Replacements in a minibinder against a fatty acid-binding protein

The target is a fatty acid-binding protein from Echinostomatoidea.

Target sequence: MSHLIGEWRCVECKNIESVMIEVVLEQFDHPNRILTIDIEGNEVYMRDEFGSRRLGTTFVLGKEIQELTPDGRIVQSVVELDSDKQLTQIQKHGFNQTRITREVFGDTLIMRMKAGDSVAVLKFIRIGEPKDTKQYFTPPEPEVEPEDLIELEPIAQAVVN

Starting binder: QNFYVWFDSVEDAEEELGAYGEAMERAAENGDLEEFEMTEETYQYIAEMIANADDPDYRHLFQ

Co-folded model of the target and the binder:
């Protein structure tokens, strides 16, 4: 069970202006920023809420996917779960890279963002469990009931051998 | 698609679009091509959301 799973409220940030674009900074109010993290199997769902916008992304661990970042960039992103308490994310746009680590210490989450020589550090506190997240994971395949096996396609049965 | 964006209203999305337009203008004035292209990419994404705000597939993104 990962300690990263939760609903997290930002309570402190340092040097955020060095890693966020100016457009987002006008709307940034860290006491109202909520980060939701949930994990099922090899999928990680992260939702970021601040300003008038909410942004949710489903990552598959180790797979490069396109996302819109909280600071308004469209990037290629890979997420890895380093341990039950740490998650690392790499975001790429052109030749630019941002490394983000999220590390949990009890009910505190420390997010570190490094872009070039710039480093931002944000502190979040746990305020609850993730909510309204289940719909953003890949549904499990339904188990086939014995009655359902009777309805197998004729072609599948005919191809045996 | 792996990500979703929601706004509280179409008006809020239009305000954010305007801010991206101003950022593109500054990037052009500064001759910063990379920043201009990156900002333009996001501008176009939000503009498309707004243009489709009455579409059933997009309507829920503005609440």
């Amino acid at each position: 069970m990962s300690h990263l799973i939760g609903e997290w409220r930002c309570v402190e940030c340092k040097n955020i202006e060095s890693v966020m674009i100016e457009v987002v900074l006008e709307q940034f109010d860290h006491p109202n920023r909520i980060l939701t993290i949930d994990i099922e199997g090899n999928e990680v769902y992260m939702r970021d809420e601040f300003g008038s916008r909410r942004l949710g992304t489903t990552f598959v661990l180790g797979k490069e996917i396109q996302e819109l970042t909280p600071d308004g960039r469209i990037v290629q992103s890979v997420v890895e779960l380093d341990s039950d308490k740490q998650l690392t994310q790499i975001q790429k746009h052109g030749f630019n890279q941002t490394r983000i680590t999220r590390e949990v210490f009890g009910d505190t989450l420390i997010m570190r963002m490094k872009a070039g020589d710039s480093v931002a550090v944000l502190k979040f506190i746990r305020i609850g469990e993730p909510k309204d997240t289940k719909q953003y994971f890949t549904p499990p395949e339904p188990e086939v009931e014995p009655e359902d096996l009777i309805e197998l396609e004729p072609i599948a049965q005919a191809v045996v051998n | 698609q792996n990500f979703y964006v929601w706004f509280d209203s179409v008006e809020d999305a239009e305000e954010e679009l305007g801010a991206y337009g101003e950022a593109m203008e500054r990037a052009a004035e500064n001759g910063d091509l990379e920043e201009f292209e990156m900002t333009e990419e996001t501008y176009q994404y939000i503009a498309e959301m707004i243009a489709n705000a009455d579409d059933p597939d997009y309507r829920h993104l503005f609440q």

All structures and binding effects below are computed estimates, and it would take experiments to confirm them.

1. The first variant combines A23L, R26W and M38I in the binder's helices. A23 only grazes target V23, R26 forms a salt bridge with target E22, and M38 rests against target R73 and H93. With these replacements, the predicted association with the target deteriorates sharply. No reliable binding pose emerges, so there are no new contacts to inspect. Tryptophan cannot supply arginine's charge, and branched isoleucine may fit poorly where flexible methionine lay, but the loss cannot be assigned to any one replacement. The starting design remains the parent.

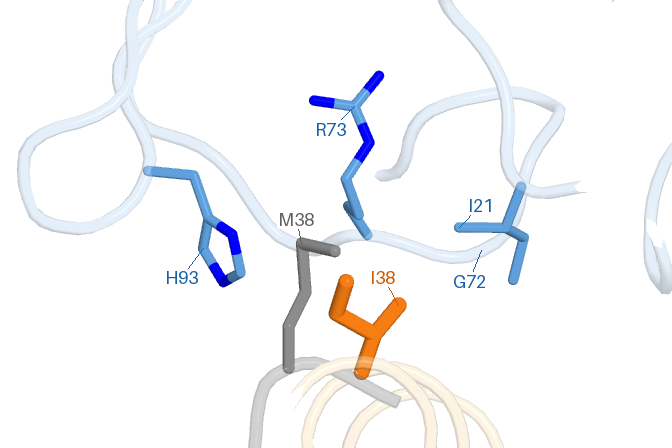
Binder M38I near target G72, R73 and H93, with the old side chain gray, the new one orange and target residues blue. Dashes in these pictures mark polar contacts in a single prediction; the discussion ignores those that don't recur across predictions.

2. W6V falls in the binder's first strand. W6 makes a backbone hydrogen bond with target R54 and lies against target R54, L55 and Y136. In the model, W6V leaves the binder about as sticky as the parent. Valine keeps the backbone bond and the R54 contact but no longer reaches L55 or Y136. Elsewhere, binder A19 leaves target V23 and binder Y20 leaves target I21. The strand pairing probably matters more here than the large ring does. The parent is unchanged.

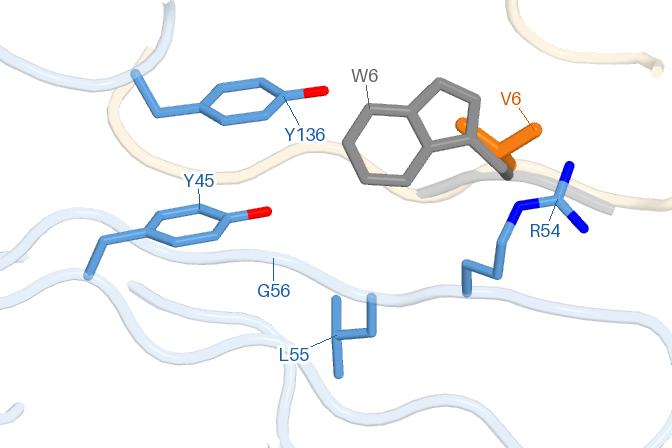
Binder W6V beside target R54, L55, G56 and Y136.

3. This variant pairs F3Y with W6V. Binder F3 sits against target T57, Q66, E67 and L68, while W6 touches target R54, L55 and Y136. The double mutant is expected to bind less avidly than the parent, and its placement on the target is uncertain. Since W6V alone was neutral, suspicion falls on the added hydroxyl at position 3 or on the combination in this background. Neither replacement is kept.

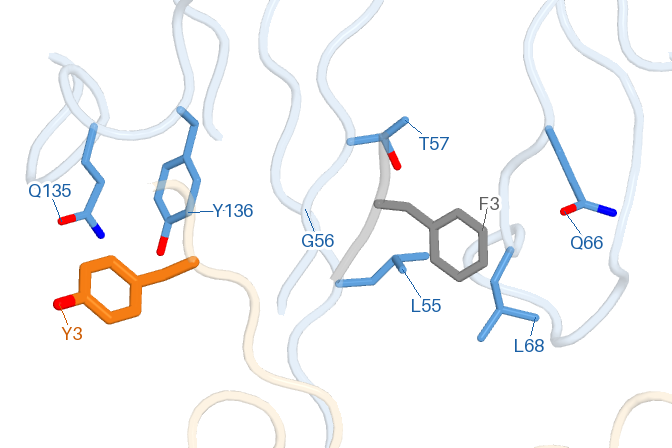
Binder F3Y near target T57, Q66 and L68, with the variant laid onto the parent's pose.

4. Next come F3L, E34L and E41M. F3 contacts target T57 and the Q66 to L68 stretch. In the binder's second helix, E34 hydrogen bonds to target N96 and E41 to target H93. In silico, the set should lower affinity a great deal, and it yields no dependable pose. Hydrophobic side chains cannot reproduce the glutamates' hydrogen bonds, and leucine offers less flat surface than phenylalanine. Any of these could contribute, and the set is dropped.

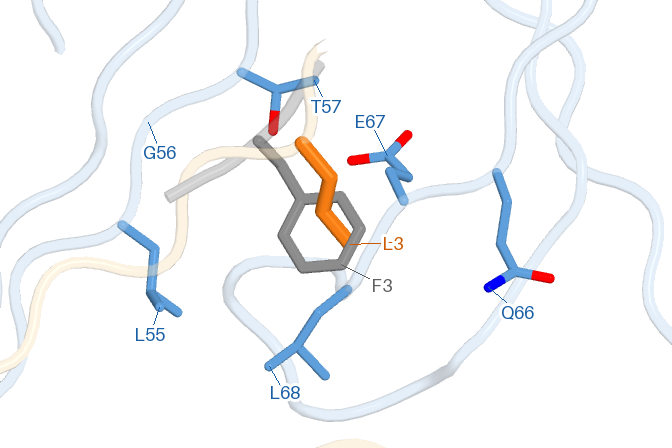
Binder F3L among target T57, Q66, E67 and L68.

5. N2Q lengthens a side chain just ahead of the binder's first strand. N2 forms a backbone hydrogen bond with target T58 and touches target I65. With N2Q, the modelled association seems to deteriorate. The pose shifts, Q2 has no lasting contact, and binder F3 loses target T57, Q66 and E67. Binder Y4 now touches target I65, while binder Y20 hydrogen bonds to target R53 and meets G72. These gains apparently do not compensate, which suggests that the shorter asparagine helps seat this end of the strand. N2 stays.

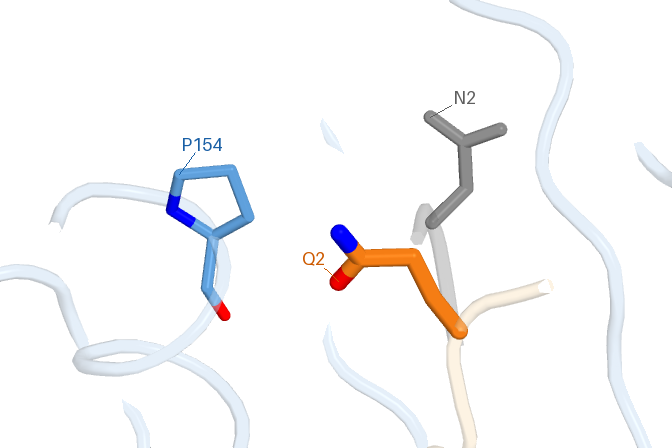
Binder N2Q and target P154, with the old binder laid onto the new pose.

6. W6F, D8Q and E41V are made together. W6 pairs with the target R54 backbone and touches target L55 and Y136. D8 touches and pairs with target S52 and forms a salt bridge with target R54, and E41 hydrogen bonds to target H93. The replacements are predicted to render the binder much less sticky, with no trustworthy pose. Position 6 has already tolerated a smaller residue, so the two lost carboxylates are the likelier cause, though neither is tested alone. The parent stands.

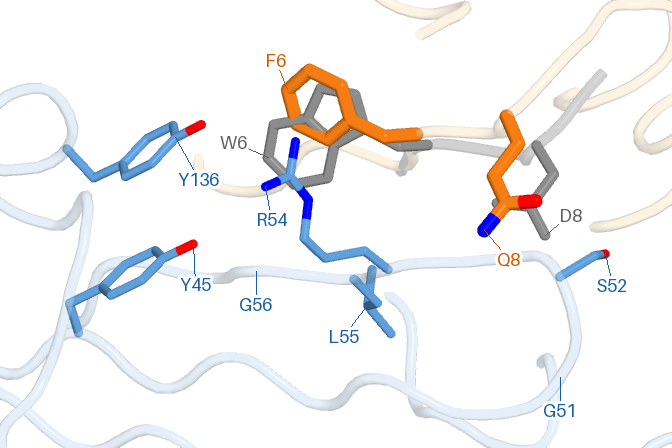
Binder W6F and D8Q near target S52, R54, L55 and Y136.

7. Here F3Y is joined by E16M and E34F. F3 lies on target T57, Q66, E67 and L68. E16, in the binder's first helix, forms a salt bridge with target R53, and E34 hydrogen bonds to target N96. The model says this mutant should bind far less avidly than the parent, and it finds no convincing placement. Once again, acids facing polar target residues have become hydrophobic, which plausibly leaves those partners unsatisfied. The share due to F3Y is unknown, and nothing is carried forward.

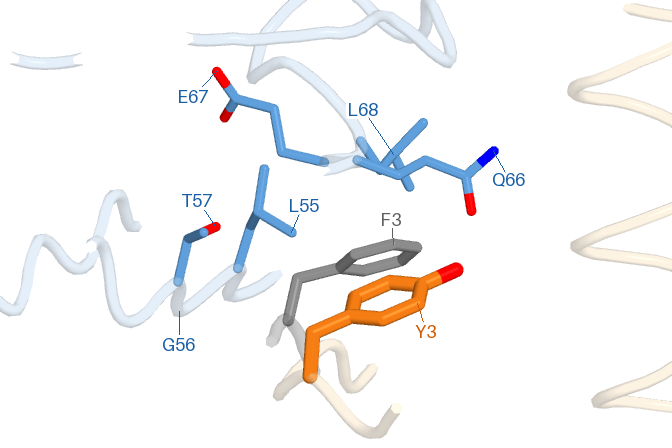
Binder F3Y near target T57, Q66, E67 and L68, with the variant laid onto the parent's pose.

8. F7M replaces a binder strand residue that leans on target R53. In silico, it should not appreciably alter affinity. The pose does move, however, and M7 touches target L55 instead. Binder Y4 takes over the T58 backbone bond and I65 contact from N2 and adds a hydrogen bond to target K63, while binder F3 leaves target T57. The strand appears to have slid along the target, trading its contacts for comparable ones. The parent keeps F7.

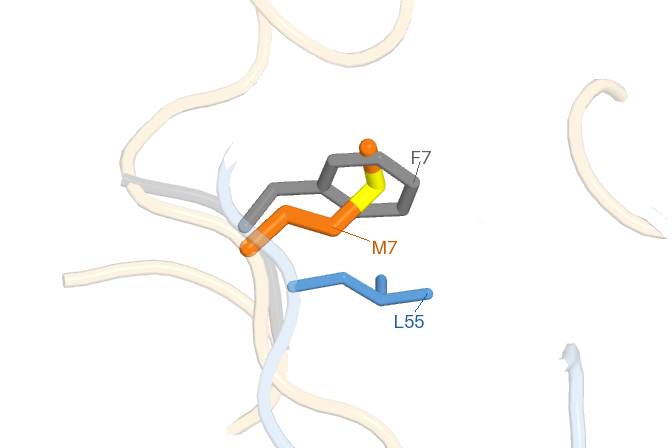
Binder F7M beside target L55, with the old binder laid onto the new pose.

9. V5I and F7L change two binder residues that both rest on target R53. With this pair, the computed association seems to deteriorate. The strand slides again: I5 meets target E67 and L68, L7 meets target L55, and binder Y4 and W6 pair with the backbones of target T58 and G56. Binder N2 loses its contacts and F3 leaves target T57. Both this variant and F7M move, so the F7 ring may help set the strand's alignment. The contacts do not show why only this one fares worse. Both replacements are discarded.

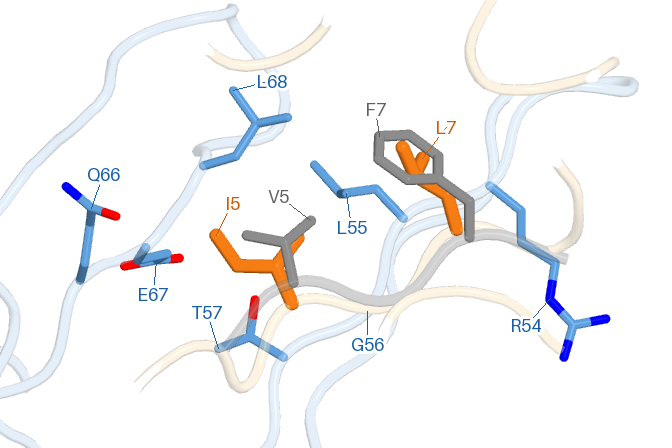
Binder V5I and F7L near target L55, E67 and L68, with the old binder laid onto the new pose.

10. This variant has F7L and E41F. F7 touches target R53, and E41 hydrogen bonds to target H93. In the prediction, the pair makes the binder less sticky, and no pose is well supported. It removes a ring that can lie flat against arginine and puts a bulky nonpolar group in place of a hydrogen bond acceptor. Either might account for the result, and the parent is retained.

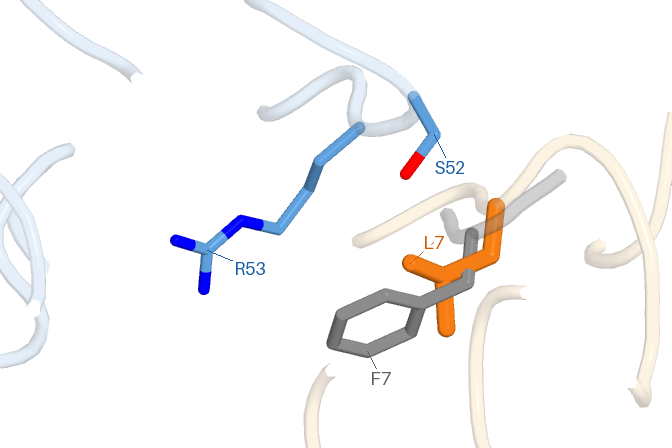
Binder F7L beside target S52 and R53.

11. Now F3Y is combined with V5L. F3 contacts target T57, Q66, E67 and L68, whereas V5 reaches only target R53. This mutant is predicted to bind more avidly than the parent. Y3 preserves the phenylalanine's contacts, and L5 keeps R53 while extending to target L55 and L68. Binder Y45 also gains target L68, although binder Y4 loses target Y136. The longer leucine probably fills out a hydrophobic cluster around the target's leucines. Neither replacement is isolated, but tyrosine is evidently acceptable at position 3 in this company. This variant becomes the parent.

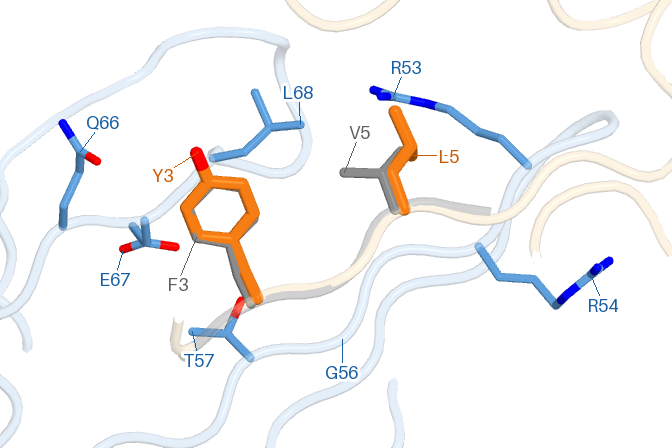
Binder F3Y and V5L against target R53, T57, Q66, E67 and L68.

12. N2W is made on the new parent, where N2 pairs with the target T58 backbone and touches target I65. In silico, it should lower affinity. W2 keeps the backbone bond but loses I65, and binder W6 exchanges target Y136 for target R47. Glutamine also lost the I65 contact, so a compact side chain seems to suit this spot better than a longer or bulkier one. N2 is kept.

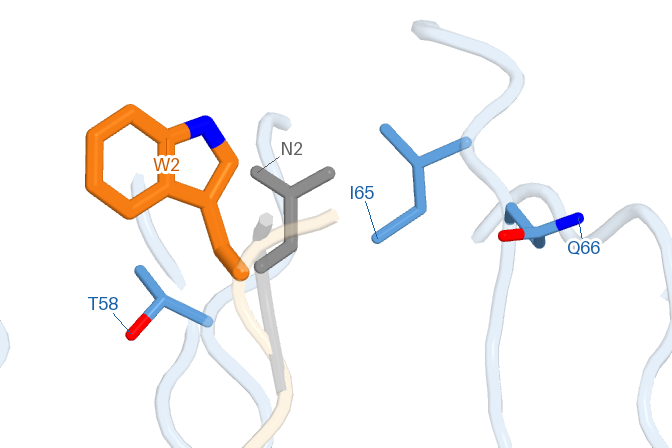
Binder N2W near target T58, I65 and Q66.

13. Y4K changes a binder residue whose steady contact in this parent is a backbone hydrogen bond to target G56. With Y4K, the predicted association seems to hold. Lysine makes the same bond, which likely explains the tolerance, since that bond needs no particular side chain. Farther away, binder A23 gains target V23 and binder R26 loses its salt bridge with target E22. The replacement is not adopted.

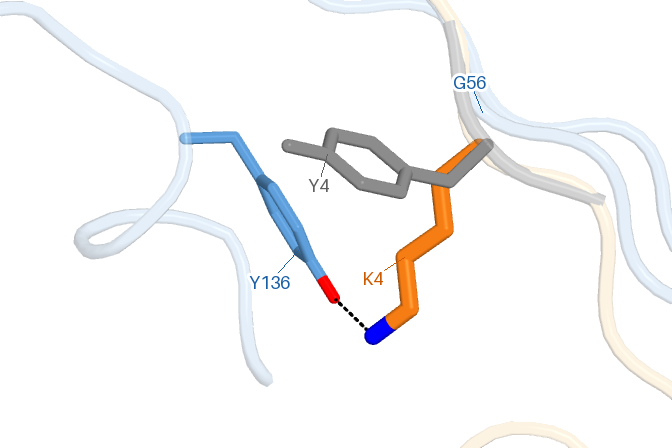
Binder Y4K beside target G56 and Y136.

14. Y3V and Y4L remove neighboring rings from the binder's strand. Y3 lies on target T57, Q66, E67 and L68, and Y4 pairs with target G56. As modelled, the two render the binder less sticky. V3 has no persistent contact, and L4 loses the backbone bond and merely brushes target Y136. Binder W6 also leaves Y136, and binder T42 no longer rests on target G72. Because position 4 accepted lysine, losing the ring at position 3 is the likelier cause, though leucine at 4 may contribute. The parent is unchanged.

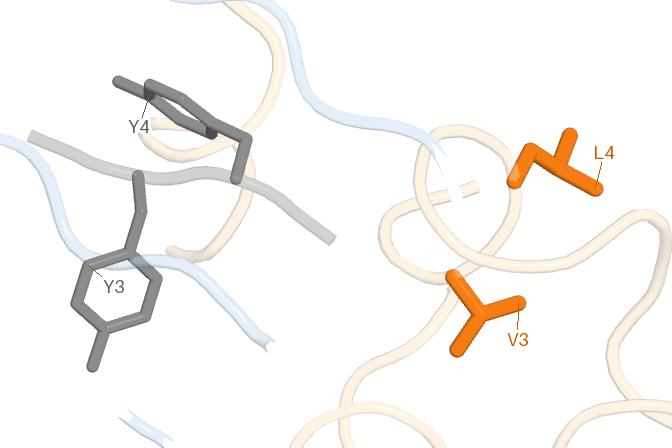
Binder Y3V and Y4L, with the old binder laid onto the new pose and no target residue close enough to draw.

15. W6V returns, this time alongside the parent's Y3 and L5. W6 still pairs with target R54 and touches target R54, L55 and Y136. The W6V mutant should, by the model's estimate, bind more avidly than the parent. V6 retains only the R54 interactions, and binder Y4 regains target Y136. Valine favors strand geometry, and with L5 now covering target L55, the tryptophan may be redundant. That would fit the same replacement being merely neutral earlier. W6V is carried forward.

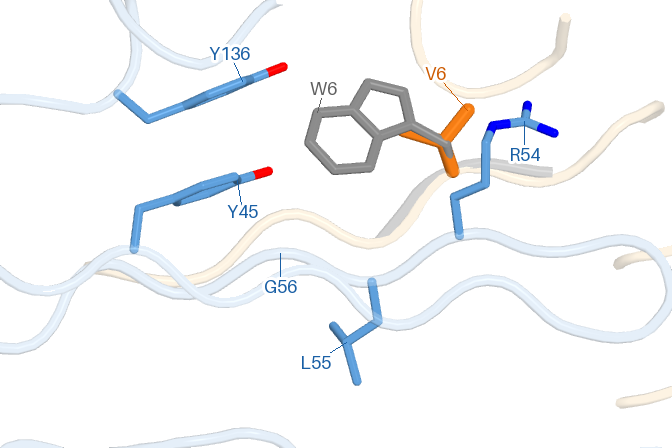
Binder W6V near target R54, L55, G56 and Y136.

16. This variant adds Y4E, D12Q and T39I. Y4 pairs with target G56 and touches target Y136, D12 rests against target S52, and T39 has no regular target contact. In silico, the set should raise affinity. E4 keeps the backbone bond and hydrogen bonds to Y136, while Q12 keeps the S52 contact and adds a hydrogen bond to it. I39 still makes no lasting contact, and binder A19 regains target V23. The new hydrogen bonds to target Y136 and S52 are a plausible explanation, but the replacements are not separated, and an indirect effect of T39I is possible. All three are kept.

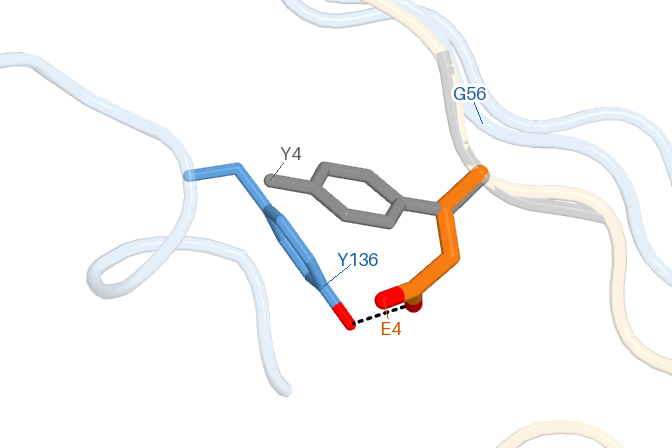
Binder Y4E beside target G56 and Y136.

Variant 16 is the best overall, carrying F3Y, Y4E, V5L, W6V, D12Q and T39I. It is predicted to bind far better than the starting design, and its interface is modelled with confidence.

Final binder: QNYELVFDSVEQAEEELGAYGEAMERAAENGDLEEFEMIEETYQYIAEMIANADDPDYRHLFQ

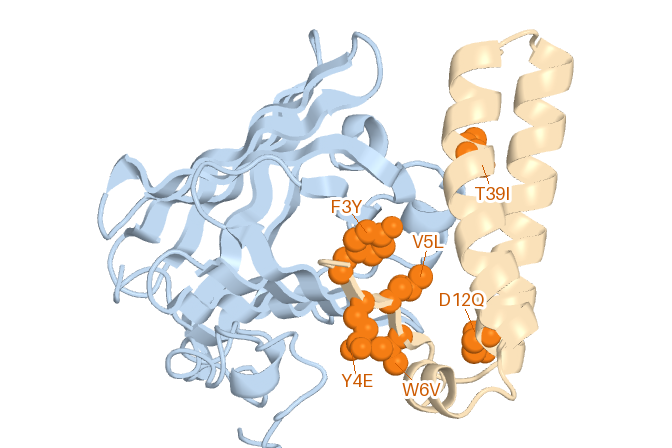
The whole final complex, with the target pale blue, the binder pale orange and side chains that differ from the start as orange spheres.

For this target, the predictions favor a binder strand paired along the target's S52 to T58 segment, with backbone hydrogen bonds from binder positions 2, 4, 6 and 8. They favor compact asparagine at 2, an aromatic ring at 3 against target T57 and Q66 to L68, and leucine at 5 reaching target L55 and L68. Valine is enough at 6, and phenylalanine at 7 against target R53 appears to hold the alignment. Position 4 is more permissive, and the best design uses glutamate there and glutamine at 12 to hydrogen bond to target Y136 and S52.

Around the strand, the predictions favor keeping binder D8 and E16 opposite target R54 and R53, and binder E34 and E41 opposite target N96 and H93. Every variant that removed any of these acids fared worse, although each carried other replacements too. Binder A19 and Y20 cover the target's I21 and V23 patch, and binder M38 covers target R73 and H93. The changes to avoid, on these predictions, are larger residues at 2, loss of the ring at 3, and hydrophobic replacements for the acids that face polar target residues.